Mutating a minibinder against a Chitinibacteraceae transposase

The starting design is a 91-residue minibinder that sets its strands and loops against an arginine-rich surface. The target is a Chitinibacteraceae protein annotated as "transposase and inactivated derivatives", and the sequence used may be a single domain of it.

Target sequence: MMPPFTLLQLVVEPVDMRLGIEGLSTKIHASLQHSPLEGAAYAFRNQRSNRLKVLLWDRSGVWLAQRRLHHGRFVWPQAGDALFTLDAAQWQWLVSGVDWQRLSPPPLPEYAY

Starting binder sequence: MTTKEVVEKIVAIAESKENAEIFLVLEDEVLIDFPVKAENGDDAYLGKDVYIDGDRVDVVTPLWDKNNFMIGPEIGPDSMSAEEFFKILKQ

This is the structural model for those sequences.
């Protein structure tokens, strides 16, 4: 599947799922105050939240992965910050279409450094 | 043709095909799956994700596994007229 990542961030605003690596990279650049981080994965959803794309930079290049749901939707954070950080367990629940916000409340990001 | 008319015609053509499954229909978007076998014999779906703007369409062609993960890189977007896409879809 995807290579390992050190950081996974959800891009809160939905994107057009016709975008590939170049288009998604541009969206990250426009949404961030910095370039995408090496080893970081950035996940995007469509408006209906039934599709996601993940862009990951590593030393060799850029990886693009995608998932869709037949029923339901990916649970996504509300607008506010441009990015929302998940840990690995939350990510696994999210990609399965599970409401990761209800099952096991995530630790607050940045709260206990 | 209007976006609505194109959507309706794509749905009608897909419903007439025995091996096509409609995954999703939106106001300006139709997602169609064709069951296939991957090289290793696993069940998979060749997708046609059709984005419609009047008589023009953009088509993205992913390959999905049975768990709706994309297998390998998607093809597209391929821009074409709605009429050209109807011909492709009827095949």
């Amino acid at each position: 599947m995807m290579p390992p990542f050190t950081l996974l961030q959800l891009v809160v605003e939905p994107v057009d799922m016709r975008l590939g690596i170049e288009g998604l990279s541009t969206k990250i650049h426009a949404s961030l105050q910095h370039s995408p981080l090496e080893g970081a994965a950035y996940a995007f959803r469509n408006q209906r939240s039934n599709r996601l794309k993940v862009l990951l930079w590593d030393r060799s290049g850029v990886w693009l992965a995608q998932r869709r749901l037949h029923h339901g939707r990916f649970v996504w954070p509300q607008a506010g910050d441009a990015l929302f950080t998940l840990d690995a367990a939350q990510w696994q629940w999210l990609v399965s279409g599970v409401d990761w916000q209800r099952l096991s409340p995530p630790p607050l990001p940045e709260y206990a450094y | 043709m209007t976006t609505k008319e194109v959507v309706e015609k794509i749905v009608a053509i897909a419903e007439s095909k025995e091996n096509a499954e409609i995954f999703l229909v939106l106001e300006d978007e139709v997602l169609i799956d064709f069951p296939v076998k991957a090289e290793n014999g696993d069940d998979a779906y060749l997708g046609k994700d059709v984005y419609i703007d009047g008589d023009r369409v953009d088509v993205v062609t992913p390959l999905w596994d049975k768990n709706n993960f994309m297998i390998g890189p998607e093809i597209g977007p391929d821009s074409m007229s709605a009429e050209e896409f109807f011909k492709i879809l009827k095949q």

Nothing here is measured: each complex is a prediction, and each outcome comes from scoring its modelled interface.

A binder loop runs along a target strand, with binder N68 and M70 making backbone-to-backbone hydrogen bonds to target R68 and Q66, respectively. Binder N67 and F69 meet target R67, W64 lies across target Q66, R67 and R68, and F23 rests against target R68, L69 and H70. Salt bridges join binder D33 to target R68, D49 to target R51, D58 to target R18 and E74 to target K53. Binder Y51 and V60 also lean on target R18, while binder L26 and L31 touch target R48 and R51, respectively. Each step mutates the incumbent, meaning the best design so far, and is compared with it.

1. F85I scores about level with the starting design. Binder position 85 lies in the second helix, and neither the phenylalanine nor the smaller isoleucine keeps a lasting contact with the target. A swap between hydrophobic residues appears to be tolerated here, and the starting design remains the incumbent.

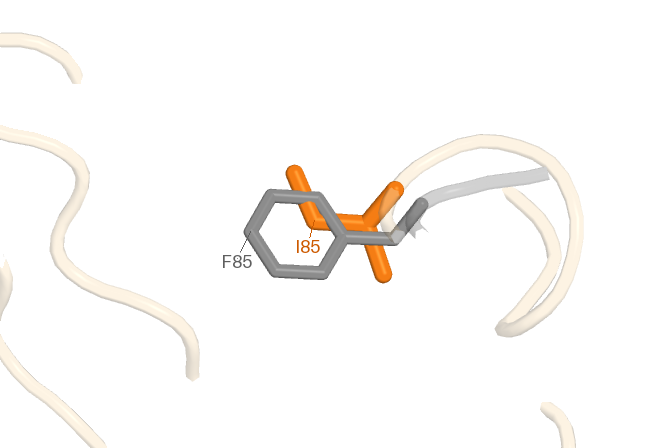
F85I is shown with the old side chain in gray and the new one in orange; target residues, blue in the close-ups, are too distant to appear here. Each close-up shows one of several predicted models, with close polar atoms joined by dashes; the text counts only contacts that most of the models share.

2. A12E has no appreciable predicted effect. A glutamate could in principle complement this basic target, but binder position 12, in the first helix, forms no stable contact with it before or after. The added charge finds no partner on the target, and the mutation is not kept.

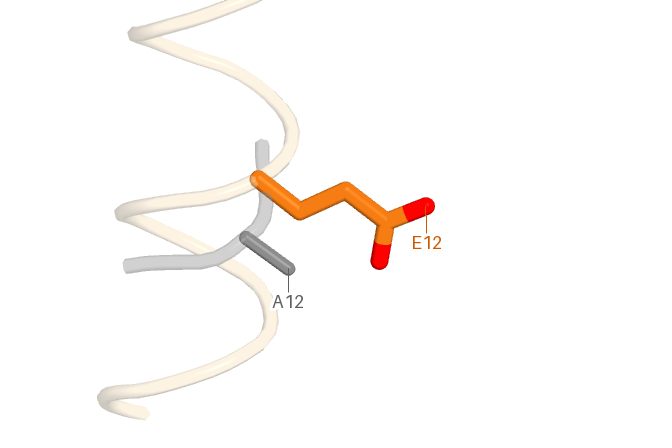
A12E is seen close up, with no target residue near enough to draw.

3. N68V underperforms the incumbent in silico. In the binder loop, N68 pairs its backbone with that of target R68, makes a further hydrogen bond to it and lies against it. Valine has no polar side-chain group and branches close to the backbone, so it may suit this loop poorly. The variant cannot be placed reliably on the target, which leaves that explanation untested. N68 stays.

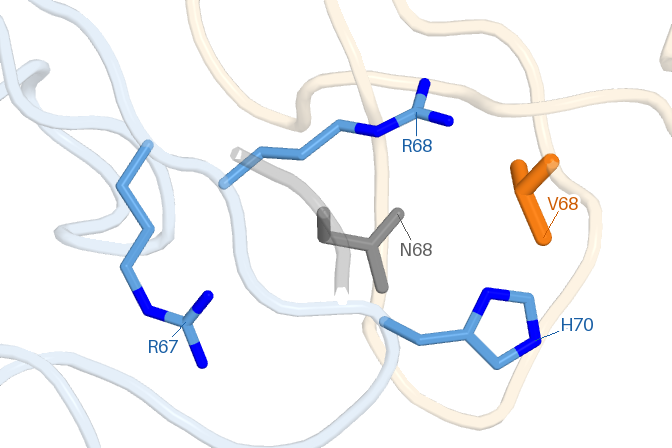
N68V is laid onto the earlier design's pose, beside target R67, R68 and H70.

4. F23Y/Y51H is predicted to bind more weakly than the incumbent. Binder F23, on the first strand, sits against target R68, L69 and H70, and binder Y51, on the third, against target R18. The mutations add a hydroxyl to one ring and replace the other with a smaller, more polar ring. Either could disturb the packing, but the variant's position is uncertain and their effects cannot be separated. Both are dropped.

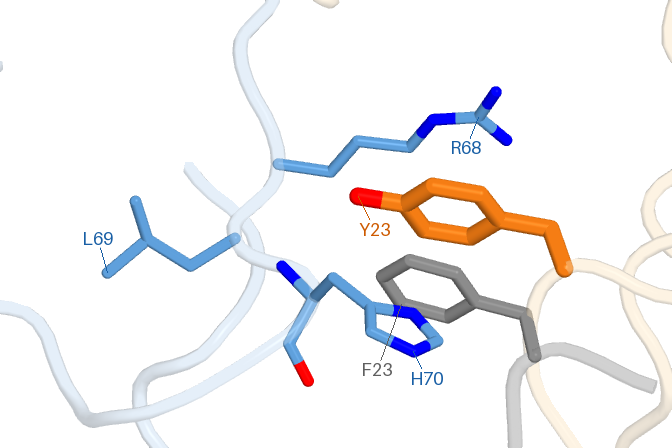
F23Y is shown with target R68, L69 and H70.

5. For Y51E, the predicted effect is negative. Binder Y51 offers target R18 a broad aromatic surface, a common partner for arginine. Glutamate offers the opposite charge to arginine but gives up that surface, and the prediction yields no dependable arrangement in which to look for a salt bridge. The ring may matter more than charge here, a reading also compatible with step 4. The incumbent keeps Y51.

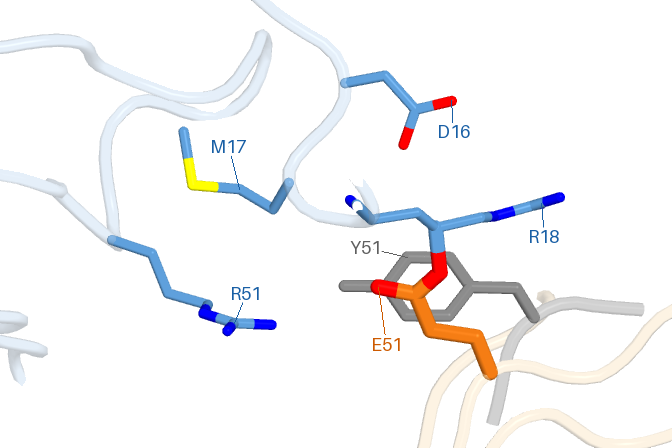
Y51E appears among target D16, M17, R18 and R51.

6. N68G scores below the incumbent and is discarded. Glycine could still pair its backbone with target R68, but it has no side chain to lay against that residue and tends to loosen a loop. The model does not settle on a binding mode, so the new contacts are unknown. Together with N68V, the result suggests that this binder position contributes more than its backbone hydrogen bond.

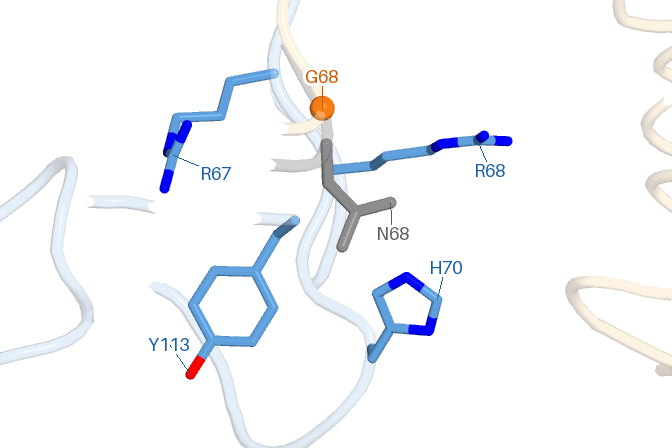
N68G is drawn with target R67, R68, H70 and Y113.

7. L26G/P77A underperforms in silico. Both binder residues are in loops, where L26 rests on target R48 and P77 only grazes target R18. Removing the leucine side chain and the proline ring may leave both loops more mobile. With no trustworthy placement of the variant and neither mutation tested alone, the cause remains open. The incumbent is unchanged.

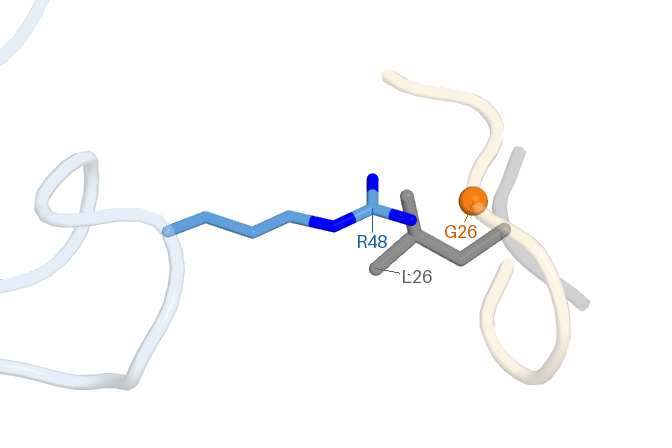
L26G is shown next to target R48.

8. N68F/E74D has a negative predicted effect. In the incumbent, binder N68 hydrogen-bonds to target R68, while the loop residue E74 forms a salt bridge with target K53 and a hydrogen bond to target Q66. Phenylalanine removes a polar group, and aspartate keeps the charge but shortens its reach. The modelled complex is too uncertain to show which change matters, and neither is carried forward.

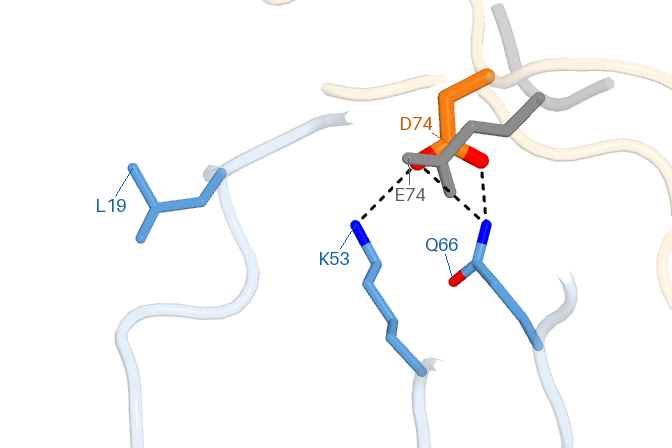
E74D is shown with target L19, K53 and Q66.

9. L24E/N68F scores on a par with the incumbent. On the binder's first strand, L24 hardly reaches target N50, whereas E24 hydrogen-bonds to it and forms a salt bridge with target R48. Binder F68 keeps the backbone pairing with target R68 and lies against target R68 and H70, but loses the asparagine's additional hydrogen bond. Binder D49 also gains a salt bridge with target R68. Asparagine is therefore not indispensable to the loop's pairing. A gain at position 24 might be offsetting a cost at 68, though this step cannot establish that. Neither mutation is adopted here.

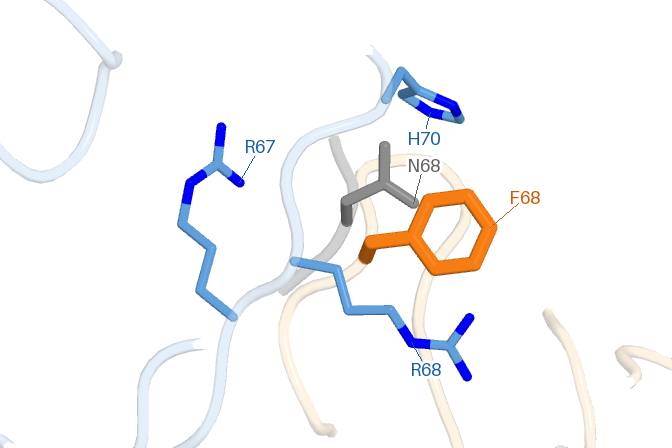
N68F is drawn alongside target R67, R68 and H70.

10. With F69Y, predicted binding is essentially unchanged. The ring of this binder loop residue stays against target R67, and the tyrosine adds a hydrogen bond to it. That bond brings no evident benefit, perhaps because it replaces similar bonds to water. The starting design is still the incumbent.

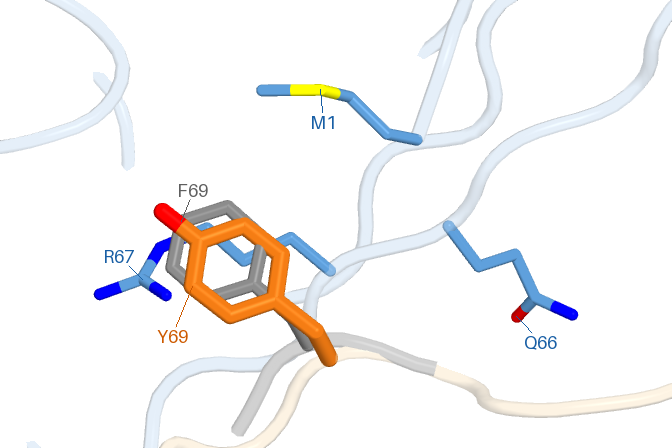
F69Y is shown with target M1, Q66 and R67.

11. L26S outperforms the incumbent in silico. Leucine in this binder loop simply rests against target R48, whereas serine stays in contact and also hydrogen-bonds to it. A small hydroxyl-bearing residue plausibly suits the arginine's polar end better than a hydrocarbon does. The glycine of step 7 has no such hydroxyl, although it comes with a second mutation. The L26S design becomes the incumbent.

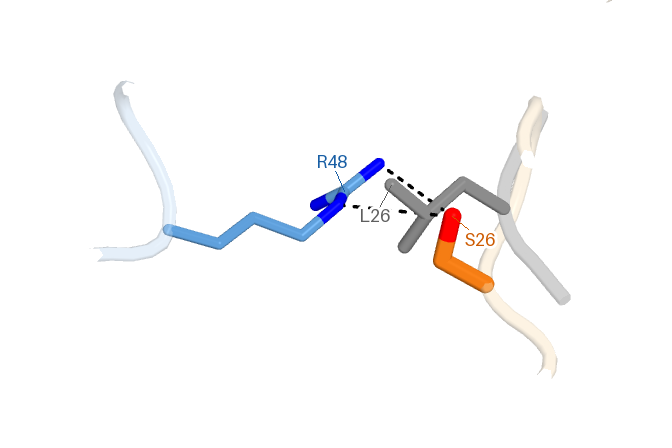
L26S is seen beside target R48.

12. L24E/L31W is predicted to bind far more tightly than the L26S incumbent. Binder L24 only brushes target N50 and L69, while E24 again makes a salt bridge with target R48 and a hydrogen bond to target N50. On the second strand, binder L31 touches target R51, and the larger W31 covers both target N50 and R51. Elsewhere, binder W64 gains contact with target R51, while the incumbent's salt bridge from binder D28 to target R48 and its hydrogen bond from binder Y51 to target R51 disappear. A carboxylate and a broad indole ring seem to fit this polar, basic patch better than the leucines do. Neither mutation is tested alone, so the gain belongs to the pair, and both join L26S in the new incumbent.

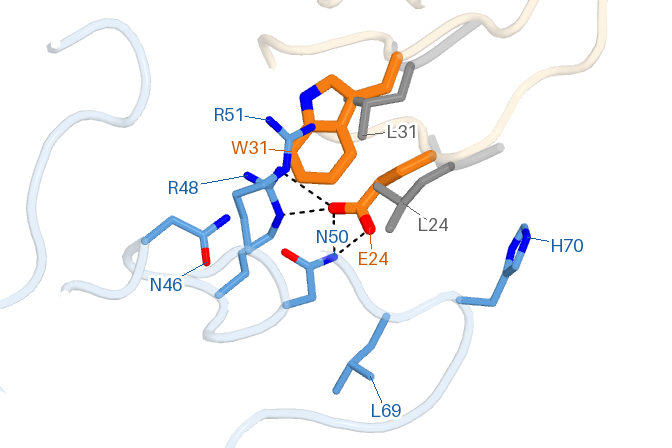
L24E/L31W is shown with target N46, R48, N50, R51, L69 and H70.

13. The predicted effect of M70T is positive. Like methionine, threonine in this binder loop lies against target Q66 and pairs with its backbone, but it adds another hydrogen bond to that backbone. Binder E74 also picks up a salt bridge with target R51. A short side chain with a hydroxyl close to the main chain may help fasten the loop to the target strand. The incumbent now carries L24E/L26S/L31W/M70T.

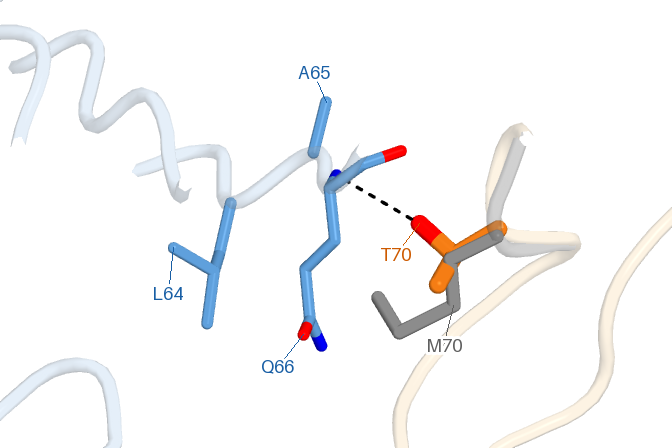
M70T is drawn with target L64, A65 and Q66.

14. F86I performs much like the incumbent in silico. Neither residue at this position in the binder's second helix has a persistent contact with the target. As with its neighbor in step 1, trading a ring for a branched hydrophobic side chain makes little difference, and F86 is retained.

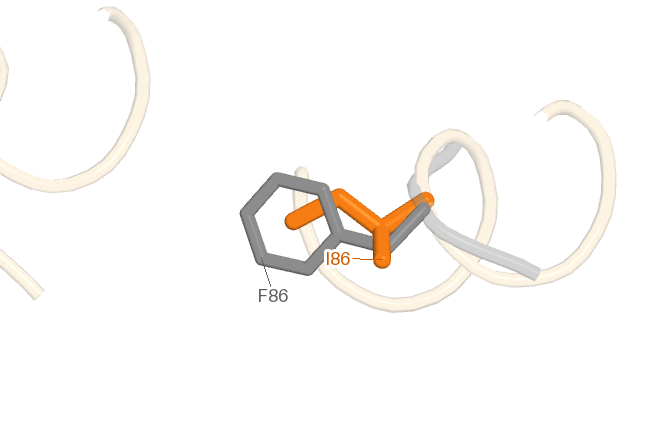
F86I is shown with no target residue within drawing distance.

15. S81E is neutral in its predicted effect. Binder position 81 is on the sixth strand, where neither serine nor glutamate engages the target consistently. Like A12E, it suggests that extra negative charge does little without a basic partner in reach. The incumbent stands.

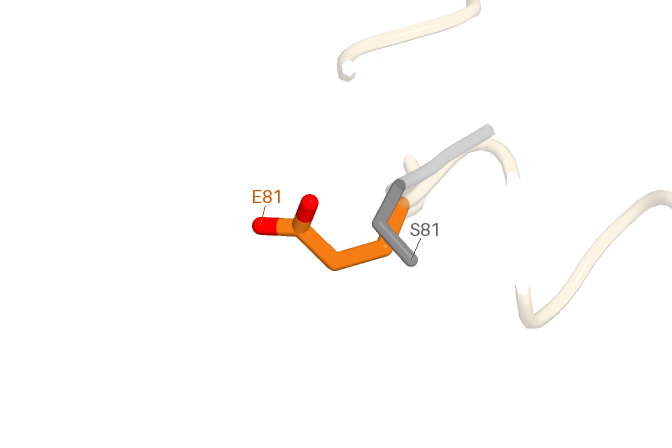
S81E is seen close up, too far from the target for any of its residues to appear.

16. E74P scores below the incumbent. Binder E74 bridges to target R51 and K53 and hydrogen-bonds to target Q66, whereas proline retains only a glancing contact with Q66. Loss of the carboxylate is the likely cause, although proline may also constrain the loop. The shorter aspartate of step 8 fits a need for glutamate's reach without proving it. E74 stays.

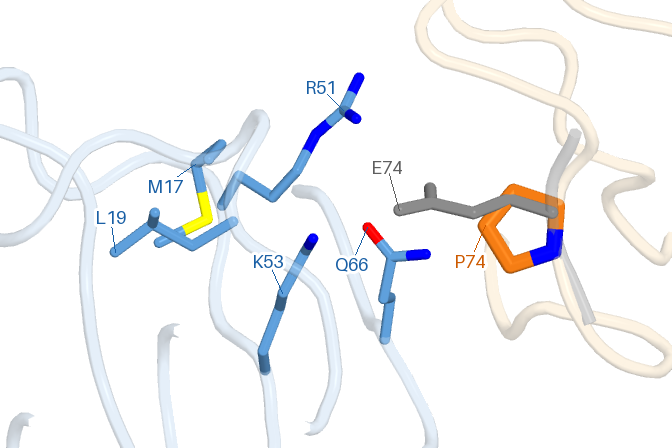
E74P is shown among target M17, L19, R51, K53 and Q66.

17. F23K/E24R is predicted to bind far more weakly. On the binder's first strand, K23 keeps contact with target H70 but loses the ring's hold on target R68 and L69. Binder R24 merely lies against target N50, without the hydrogen bond to it or the salt bridge to target R48. Binder S26 also loses its packing against target R48, and binder F69 against target V95. New contacts appear without making up the loss: binder D28 bridges to target R48, W31 touches target R68, and N68 hydrogen-bonds to target H70. Positive charges probably fare badly beside this basic surface, though the share of each mutation is unknown. Both are rejected.

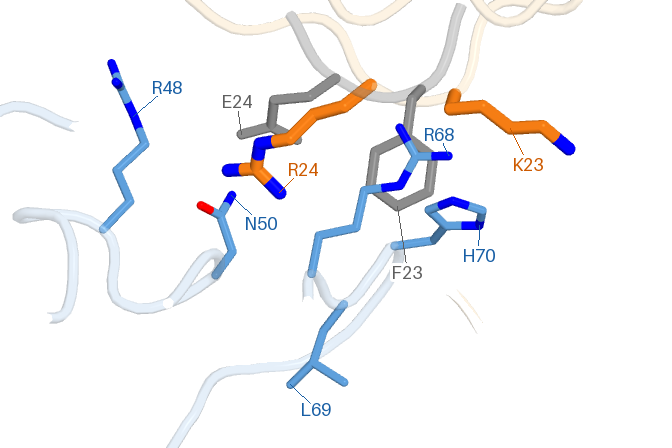
F23K/E24R is drawn with target R48, N50, R68, L69 and H70.

The best design overall is the incumbent from step 13, L24E/L26S/L31W/M70T. It scores far above the starting design, and its interface is predicted with confidence.

Final binder sequence: MTTKEVVEKIVAIAESKENAEIFEVSEDEVWIDFPVKAENGDDAYLGKDVYIDGDRVDVVTPLWDKNNFTIGPEIGPDSMSAEEFFKILKQ

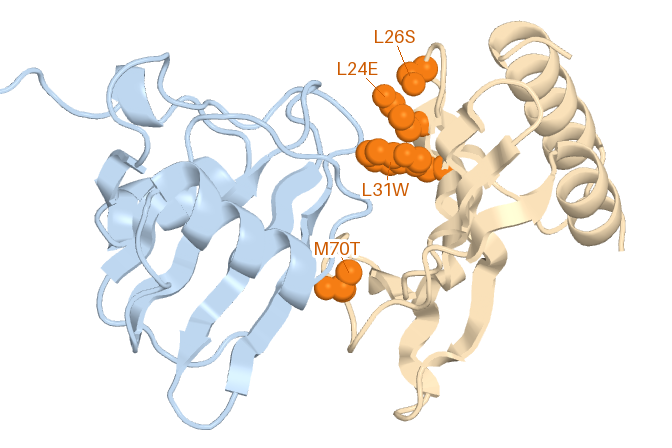
The whole final complex has the target in pale blue and the binder in pale orange, with the side chains of L24E/L26S/L31W/M70T as orange spheres.

Against this target, the predictions favor acidic side chains placed where they can reach a basic partner. Binder E24 and E29 pair with target R48, D33 with target R68, D49 with target R51, and D58 with target R18. Binder E74 serves target R51, K53 and Q66 together. Glutamates added away from the interface bring no predicted gain, nor do hydrophobic swaps in the second helix.

The predictions also favor aromatic surfaces against the arginines: binder F23 by target R68, W31 by target N50 and R51 (alongside binder E24), and Y51 by target R18. Binder W64, never mutated, spans target R51 and Q66 to R68, and either phenylalanine or tyrosine serves at binder position 69. Small hydroxyl-bearing residues suit binder positions 26 and 70, where serine bonds to target R48 and threonine to the backbone of target Q66. The loop's backbone pairing through binder positions 68 and 70 is worth preserving, with asparagine the best-supported choice at 68.

The binder changes to avoid, on this computed evidence, are valine or glycine at 68, glutamate in place of the ring at 51, proline in place of the acid at 74, and basic residues together at 23 and 24.